Designing a nanobody against FliW

The target is FliW, a flagellar assembly protein from Arthrobacter.

Target sequence: MSVVELPVPAQLLFVAPPPGLEPAVKFTLAAIADATGLFSLTANDGSARLYLVDAATHLPHYTPQLDDTELSSIGTDAAGVTVLVVVNPGVQSTVNLAAPLLLNSQSGSCAQVILETGDWPLRAPLTPAG

Starting nanobody, 121 residues: QVQLVESGGGSVQAGGSLRLSCAASGVTDSINTMGWFRQAPGKQREFVAAINLRTGGTYYADSVKGRFTITRDNAKNTMYLQMDSLKPEDTAVYYCNALSLPSIDRIQEYWGQGTQVTVSS

In silico complex, binder last:
Amino acid sequence: MSVVELPVPAQLLFVAPPPGLEPAVKFTLAAIADATGLFSLTANDGSARLYLVDAATHLPHYTPQLDDTELSSIGTDAAGVTVLVVVNPGVQSTVNLAAPLLLNSQSGSCAQVILETGDWPLRAPLTPAG
Amino acid sequence: QVQLVESGGGSVQAGGSLRLSCAASGVTDSINTMGWFRQAPGKQREFVAAINLRTGGTYYADSVKGRFTITRDNAKNTMYLQMDSLKPEDTAVYYCNALSLPSIDRIQEYWGQGTQVTVSS
């Protein structure tokens, strides 16, 4: 699992629309300054904006089993994949560990996958990386 | 807390221009990003434009690129949206939005009350 290494702002192309955001597949990923590993993800058609954390940076114990078919669909493997996790803003921010975004940092190809194993919570507390 | 107040909405003929303003007040030190969303009757709220206050980077939805420009007046703690070449499809309530980031575990969004923009053909 790799950190985000592509220059931002970057165009991402989802192989299929993220669940609930149909038909959007073109998104812009932008870094949030002064918050290393925090990004915004905005649909180019304006239909959605999400906030993401780089799991390698902020969730070092997050070890989901990722399907090789999903990784191949975006042109990467388990060693090369960048994992981004949706942040729910709030007075205590939470993260959705059940539905990570998989990113190929070389190509900008992306997919959101729903993890059906491992009992990953939809709203885990986000703790500062220290 | 942050309070956001929009102004500058109104009615204009297609092809015309409007300038929206959003004044931020309260605890504004941790505001990282400001932007605009809009919602037309019967539609979901959609992103329009944003500006990152640390870098000055701007971002636009495809439907407004080249027609809308987001800027900030640092002296007045105010963000602007210049809307040119307006179309009837731009008719909506426009909401100011701010992202406050005192720490990574306290990411907070604030919304204004909205200002109506109506573009007649």

The site combines strands bearing target Leu38, Arg49 and Tyr51, a helix bearing His58, and loops around Ala33 and Pro89. Numbering runs sequentially along each chain, without an antibody scheme. All structures and binding outcomes here are computed, not measured. Every substitution is in the nanobody, and each design is compared with the incumbent, the best so far.

Design 1 changes Leu99 to Phe and Asp105 to Asn, both in CDR3. Leu99 rests on target Tyr51, and Asp105 hydrogen-bonds through its backbone to target Ser93. Is predicted affinity likely to rise or fall?

Result: It falls sharply, and no reliable bound structure emerges. The phenyl ring may crowd Tyr51, though either substitution could be responsible. The starting design remains the incumbent.

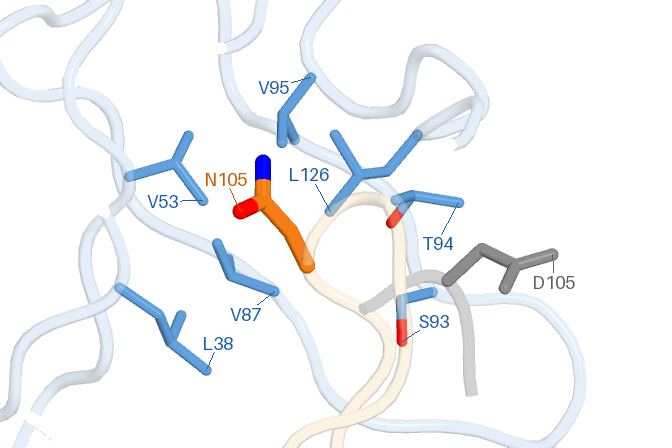
Asp105 to Asn, overlaid on the earlier pose near target Ser93 and Leu126, with the old side chain gray, the new orange and target residues blue. Dashes in these pictures mark polar contacts in a single prediction; a bond that most other predictions lack is treated as absent in the text.

Design 2 changes Tyr59 to His in CDR2 and Glu109 to Leu in CDR3. Tyr59 touches target Pro9 and Ala30, while Glu109 forms a salt bridge with target Arg49 and hydrogen-bonds to Tyr51. Up, down or flat: where does predicted binding go?

Result: Up, by a wide margin, and both substitutions carry forward. His59 meets target Thr28 and Thr42, Leu109 lies against target Tyr51 and Pro89, and the nanobody's Phe47 gains contact with Arg49. The salt bridge appears dispensable, perhaps because new packing compensates, but the credit cannot be divided.

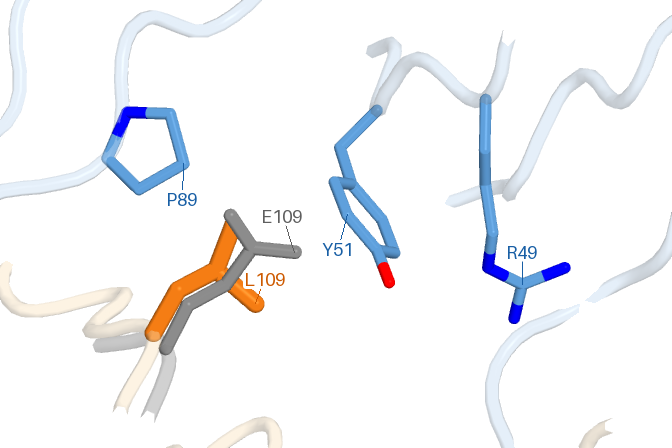
Glu109 to Leu, with target Arg49, Tyr51 and Pro89.

Design 3 changes Arg54 to Val in CDR2 and Leu99 to Ile. Arg54 forms a salt bridge with target Asp34, and Leu99 contacts target Ile32 and Tyr51. Does this improve predicted binding?

Result: No, it makes it much worse, leaving no trustworthy pose. Valine cannot pair with Asp34, and isoleucine branches closer to the backbone than leucine; either might undo the fit.

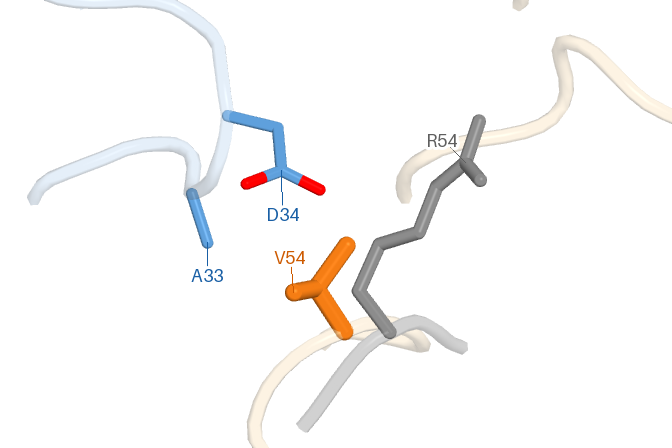
Arg54 to Val, with target Ala33 and Asp34.

Design 4 changes Asn32 to Leu in CDR1 and Leu99 to Phe. Asn32 hydrogen-bonds to the backbone of target Ala33, and Leu99 sits against target Ile32 and Tyr51. Is this variant expected to gain or lose affinity?

Result: It is expected to lose a great deal, and the model cannot place it confidently. Leucine's side chain cannot make the hydrogen bond, and Phe99 again falls under suspicion.

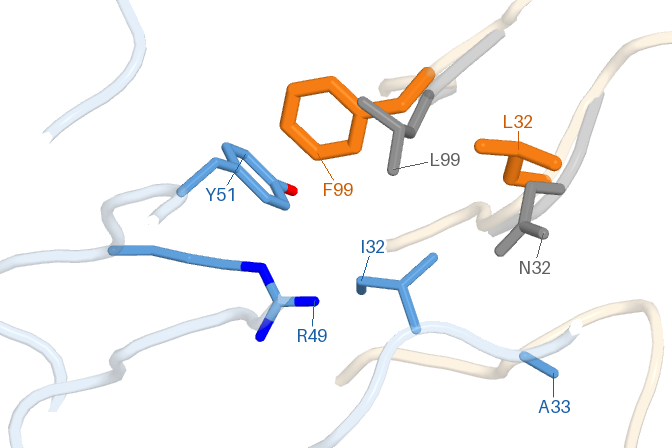
Asn32 to Leu and Leu99 to Phe, overlaid on the earlier pose near target Ala33 and Tyr51.

Design 5 changes Asp105 to Glu and Ile107 to Val in CDR3. Asp105 bonds backbone to backbone with target Ser93. Ile107 contacts target Leu38 and Pro89, and its backbone bonds to Gly90 and Ser93. Does modelled binding go up, go down or stay flat?

Result: Down, steeply, and the pose shifts. Glu105 only grazes target Ser93, Leu126 and Thr127. Val107 keeps its backbone bonds and touches target Val87 and Pro89, but loses Leu38. The nanobody's His59 and Gln108 also lose contacts, suggesting that small changes in this loop can unseat distant residues.

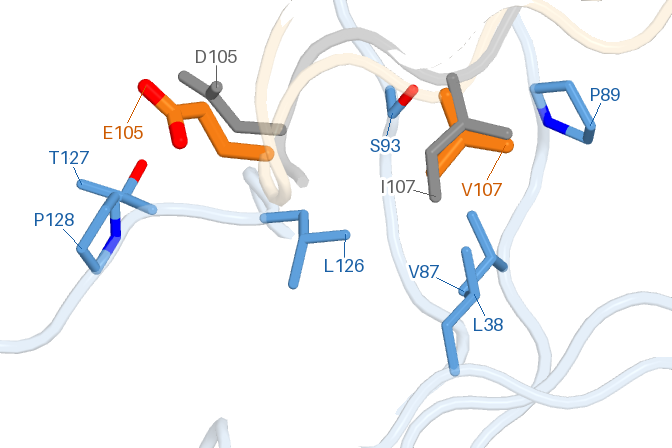
Asp105 to Glu and Ile107 to Val, with target Leu38, Pro89 and Ser93.

Design 6 changes Thr55 to Asp in CDR2 and Leu109 to Asp. Thr55 brushes target Ala33, and Leu109 lies on target Tyr51 and Pro89. Is binding predicted to improve?

Result: Yes, and this becomes the incumbent. Asp55 settles against Ala33, while Asp109 keeps Pro89 but gives up Tyr51. Position 109 apparently need not be hydrophobic, though these contacts do little to explain the gain.

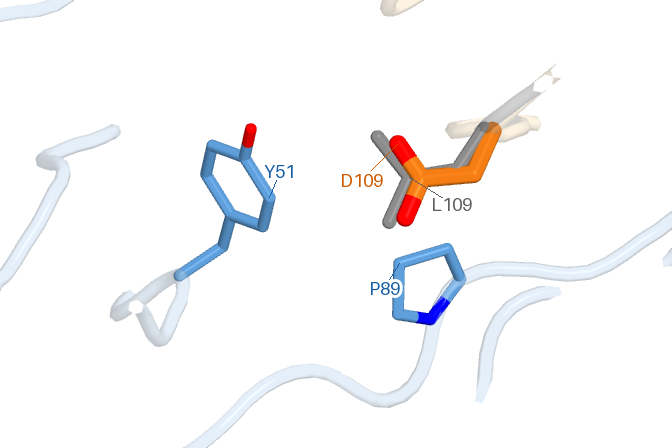
Leu109 to Asp, with target Tyr51 and Pro89.

Design 7 changes Arg54 to Glu and Asp105 to Asn. Arg54 pairs with target Asp34, while Asp105 bonds through its backbone to target Ser93 and touches Pro128. Assess whether predicted affinity rises or falls.

Result: It falls heavily, with no dependable complex. Glu54 would put a negative charge beside Asp34, so repulsion is plausible, although Asn105 also features in the poor showing of design 1.

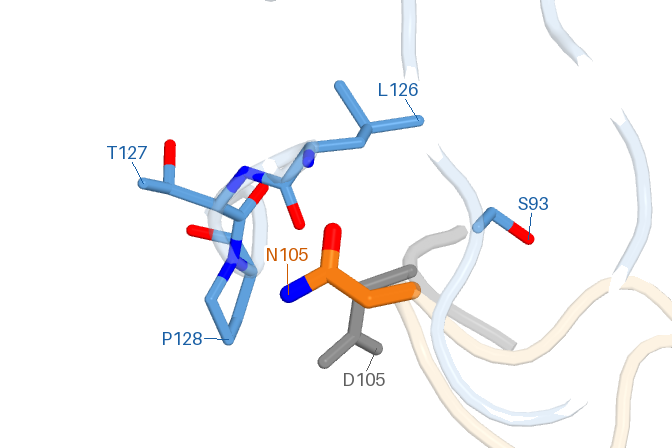
Asp105 to Asn, overlaid on the earlier pose near target Ser93 and Pro128.

Design 8 changes Ile107 to Asp and Asp109 to Trp. Ile107 lies against target Leu38 and Pro89, with backbone bonds to Gly90 and Ser93, and Asp109 also touches Pro89. Up, down or flat for computed binding?

Result: Far down, and no convincing binding mode remains. Aspartate would bring charge onto a hydrophobic patch, and tryptophan may be too large for the space beside Pro89.

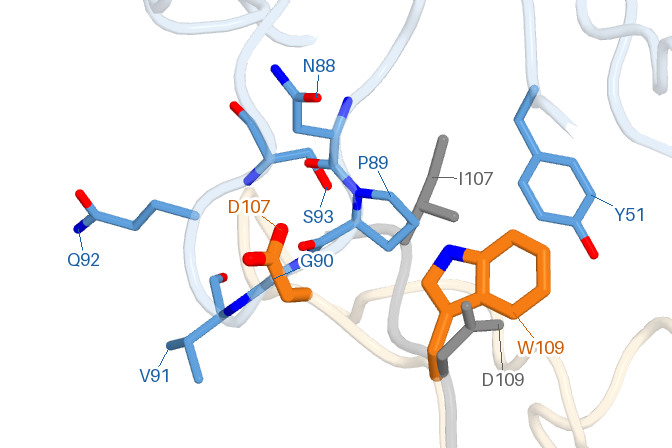
Ile107 to Asp and Asp109 to Trp, overlaid on the earlier pose near target Tyr51, Pro89 and Gly90.

Design 9 changes Leu101 to Met and Ile104 to Val in CDR3. Both original residues contact target Leu38, and Ile104 also reaches target His58. Does the pair strengthen predicted binding?

Result: No, it weakens it greatly. Met101 touches target Ala35 and Leu38, but Val104 loses Leu38 and only skims Ala35, His58 and Leu126. Altering both neighbors together may loosen the packing around Leu38.

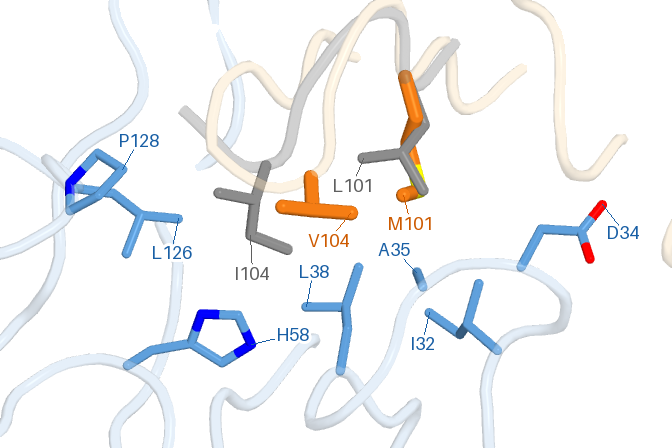
Leu101 to Met and Ile104 to Val, with target Ala35, Leu38 and His58.

Design 10 changes Arg54 to Lys and Asp105 to Gly. Arg54 makes its salt bridge to target Asp34, and Asp105 has backbone bonds to target Ser93 and a contact with Pro128. Is a gain or a loss of affinity expected?

Result: Neither; predicted affinity roughly holds, and the incumbent stays. Lys54 touches Asp34 without a salt bridge, Gly105 keeps the Ser93 bonds but loses Pro128, and His59 leaves target Thr28 and Thr42. Positive charge may suffice at 54, and the aspartate side chain at 105 seems to contribute little.

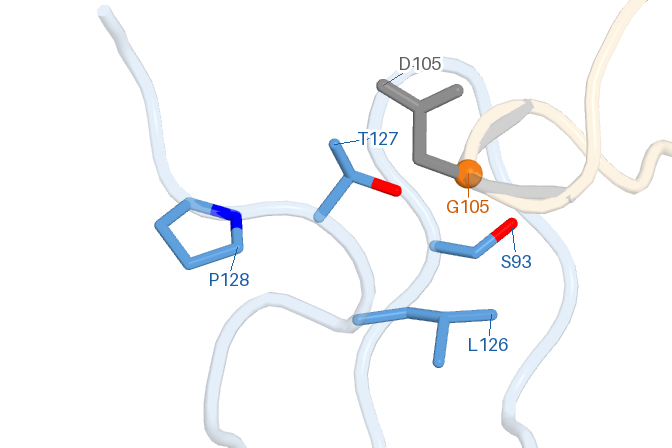
Asp105 to Gly, with target Ser93 and Pro128.

Design 11 changes Ile104 to Val and Asp105 to Tyr. Ile104 contacts target Leu38 and His58, while Asp105 meets target Ser93 and Pro128. Is predicted binding up, down or flat?

Result: Up, making this the new incumbent. Val104 keeps Leu38 and His58. Tyr105 gives up the Ser93 bonds, but hydrogen-bonds to His58 and lies against it and target Leu126, Thr127 and Pro128. Ile107 gains target Val87, while His59 loses Thr28 and Thr42. The ring probably covers surface that aspartate cannot reach, though its effect is not isolated. Comparison with design 9 suggests that Val104 depends on its neighbors.

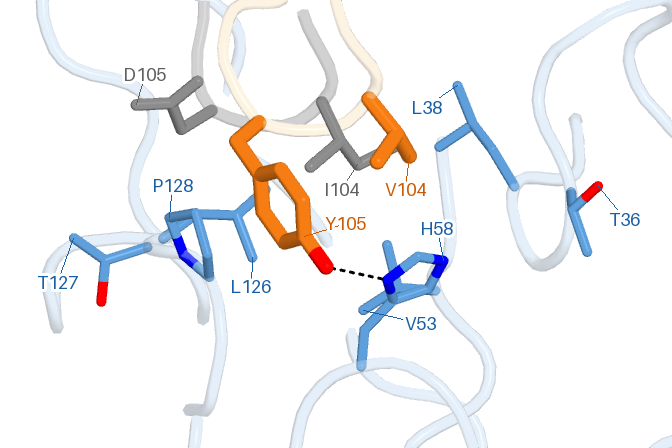
Ile104 to Val and Asp105 to Tyr, with target Leu38, His58 and Leu126 through Pro128.

Design 12 changes Asn52 to Asp in CDR2 and Asp109 to Ser. Asn52 lightly touches target Ile32 and Ala33, and Asp109 rests on target Pro89. Does modelled binding improve?

Result: No, it worsens, although Asp52 gains a hydrogen bond to the Ala33 backbone and Ser109 keeps Pro89. The contacts do not explain the loss; extra negative charge near target Asp34 is one possibility.

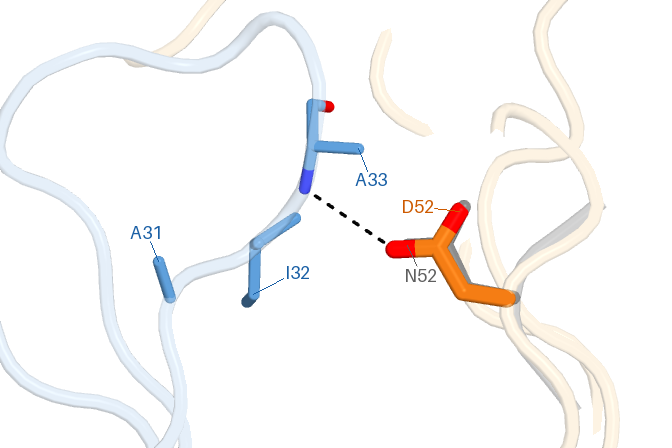
Asn52 to Asp, with target Ala31, Ile32 and Ala33.

Design 13 changes Leu99 to Val and Leu101 to His. Leu99 contacts target Tyr51, and Leu101 contacts target Ala35 and Leu38. Is affinity predicted to be gained or lost?

Result: Much is lost in the prediction, which finds no secure placement. Valine may fall short of Tyr51, and polar histidine probably suits Ala35 and Leu38 poorly.

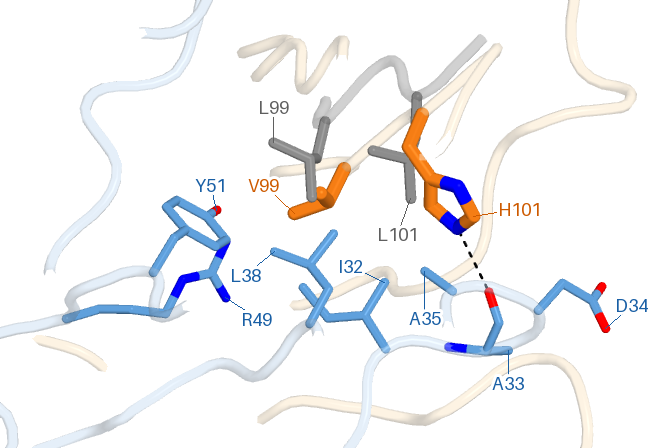
Leu99 to Val and Leu101 to His, with target Ala35, Leu38 and Tyr51.

Design 14 changes Asn32 to Tyr and Asp109 to Ile. Asn32 bonds to the target's Ala33 backbone, and Asp109 touches target Pro89. Up, down or flat: how does predicted binding respond?

Result: Sharply down, without a credible pose. Tyrosine may be too long to reproduce asparagine's bond. Leucine is accommodated at 109 in design 2, which points toward Tyr32, but isoleucine's different shape could also matter.

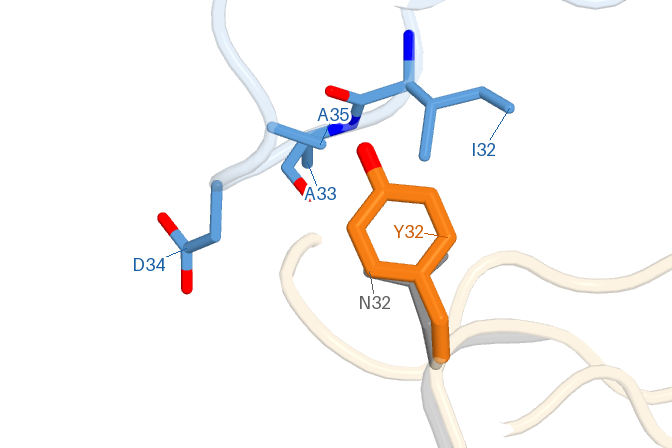
Asn32 to Tyr, overlaid on the earlier pose near target Ile32, Ala33 and Asp34.

Design 15 changes Leu101 to Phe and Asp109 to Glu. Leu101 lies on target Ala35 and Leu38, and Asp109 on target Pro89. Is this expected to improve binding?

Result: No, predicted binding declines. Phe101 keeps both partners, but Glu109 merely brushes target Tyr51 and Pro89. His59 regains target Thr28 and Thr42, while Tyr105 loses its packing against His58 and the nanobody's Gln108 leaves target Gly90 and Val91. The larger side chains may nudge CDR3 out of place.

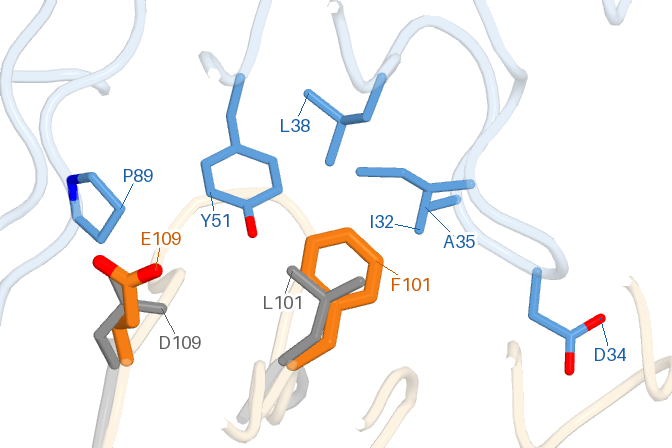
Leu101 to Phe and Asp109 to Glu, with target Ala35, Leu38, Tyr51 and Pro89.

The best overall is design 11, which carries Thr55 to Asp, Tyr59 to His, Ile104 to Val, Asp105 to Tyr and Glu109 to Asp. Its interface is modelled confidently, and its predicted binding is far better than the starting design's.

Final sequence: QVQLVESGGGSVQAGGSLRLSCAASGVTDSINTMGWFRQAPGKQREFVAAINLRDGGTHYADSVKGRFTITRDNAKNTMYLQMDSLKPEDTAVYYCNALSLPSVYRIQDYWGQGTQVTVSS

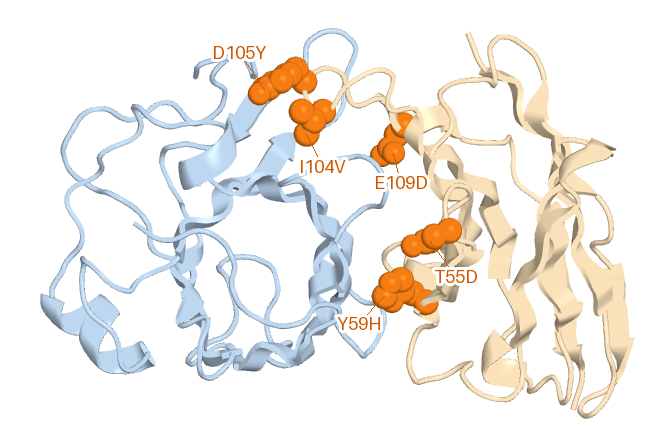
The final complex, with the target pale blue, the nanobody pale orange and side chains that differ from the start as orange spheres.

Because substitutions come in pairs, lessons about single positions remain inferences. The predictions favor an aliphatic CDR3 core: Leu99 on target Tyr51, and Leu101, Val104 and Ile107 around target Leu38, with the backbone of 107 bonded to target Gly90 and Ser93. They favor tyrosine at 105, spanning target His58 and Leu126 through Pro128, and a compact aspartate at 109 beside target Pro89.

At the target's Ala33 and Asp34 loop, they favor Asn32 for its hydrogen bond, a positive residue at 54, and Asp55. His59 rests on target Pro9, and the unvaried framework residues Phe37, Phe47 and Asp62 hold the target's stretch from Thr42 to Arg49. The predictions argue against replacing Asn32, Leu99 or Leu101, removing the positive charge at 54, placing Asn or Glu at 105, and shortening or charging Ile107.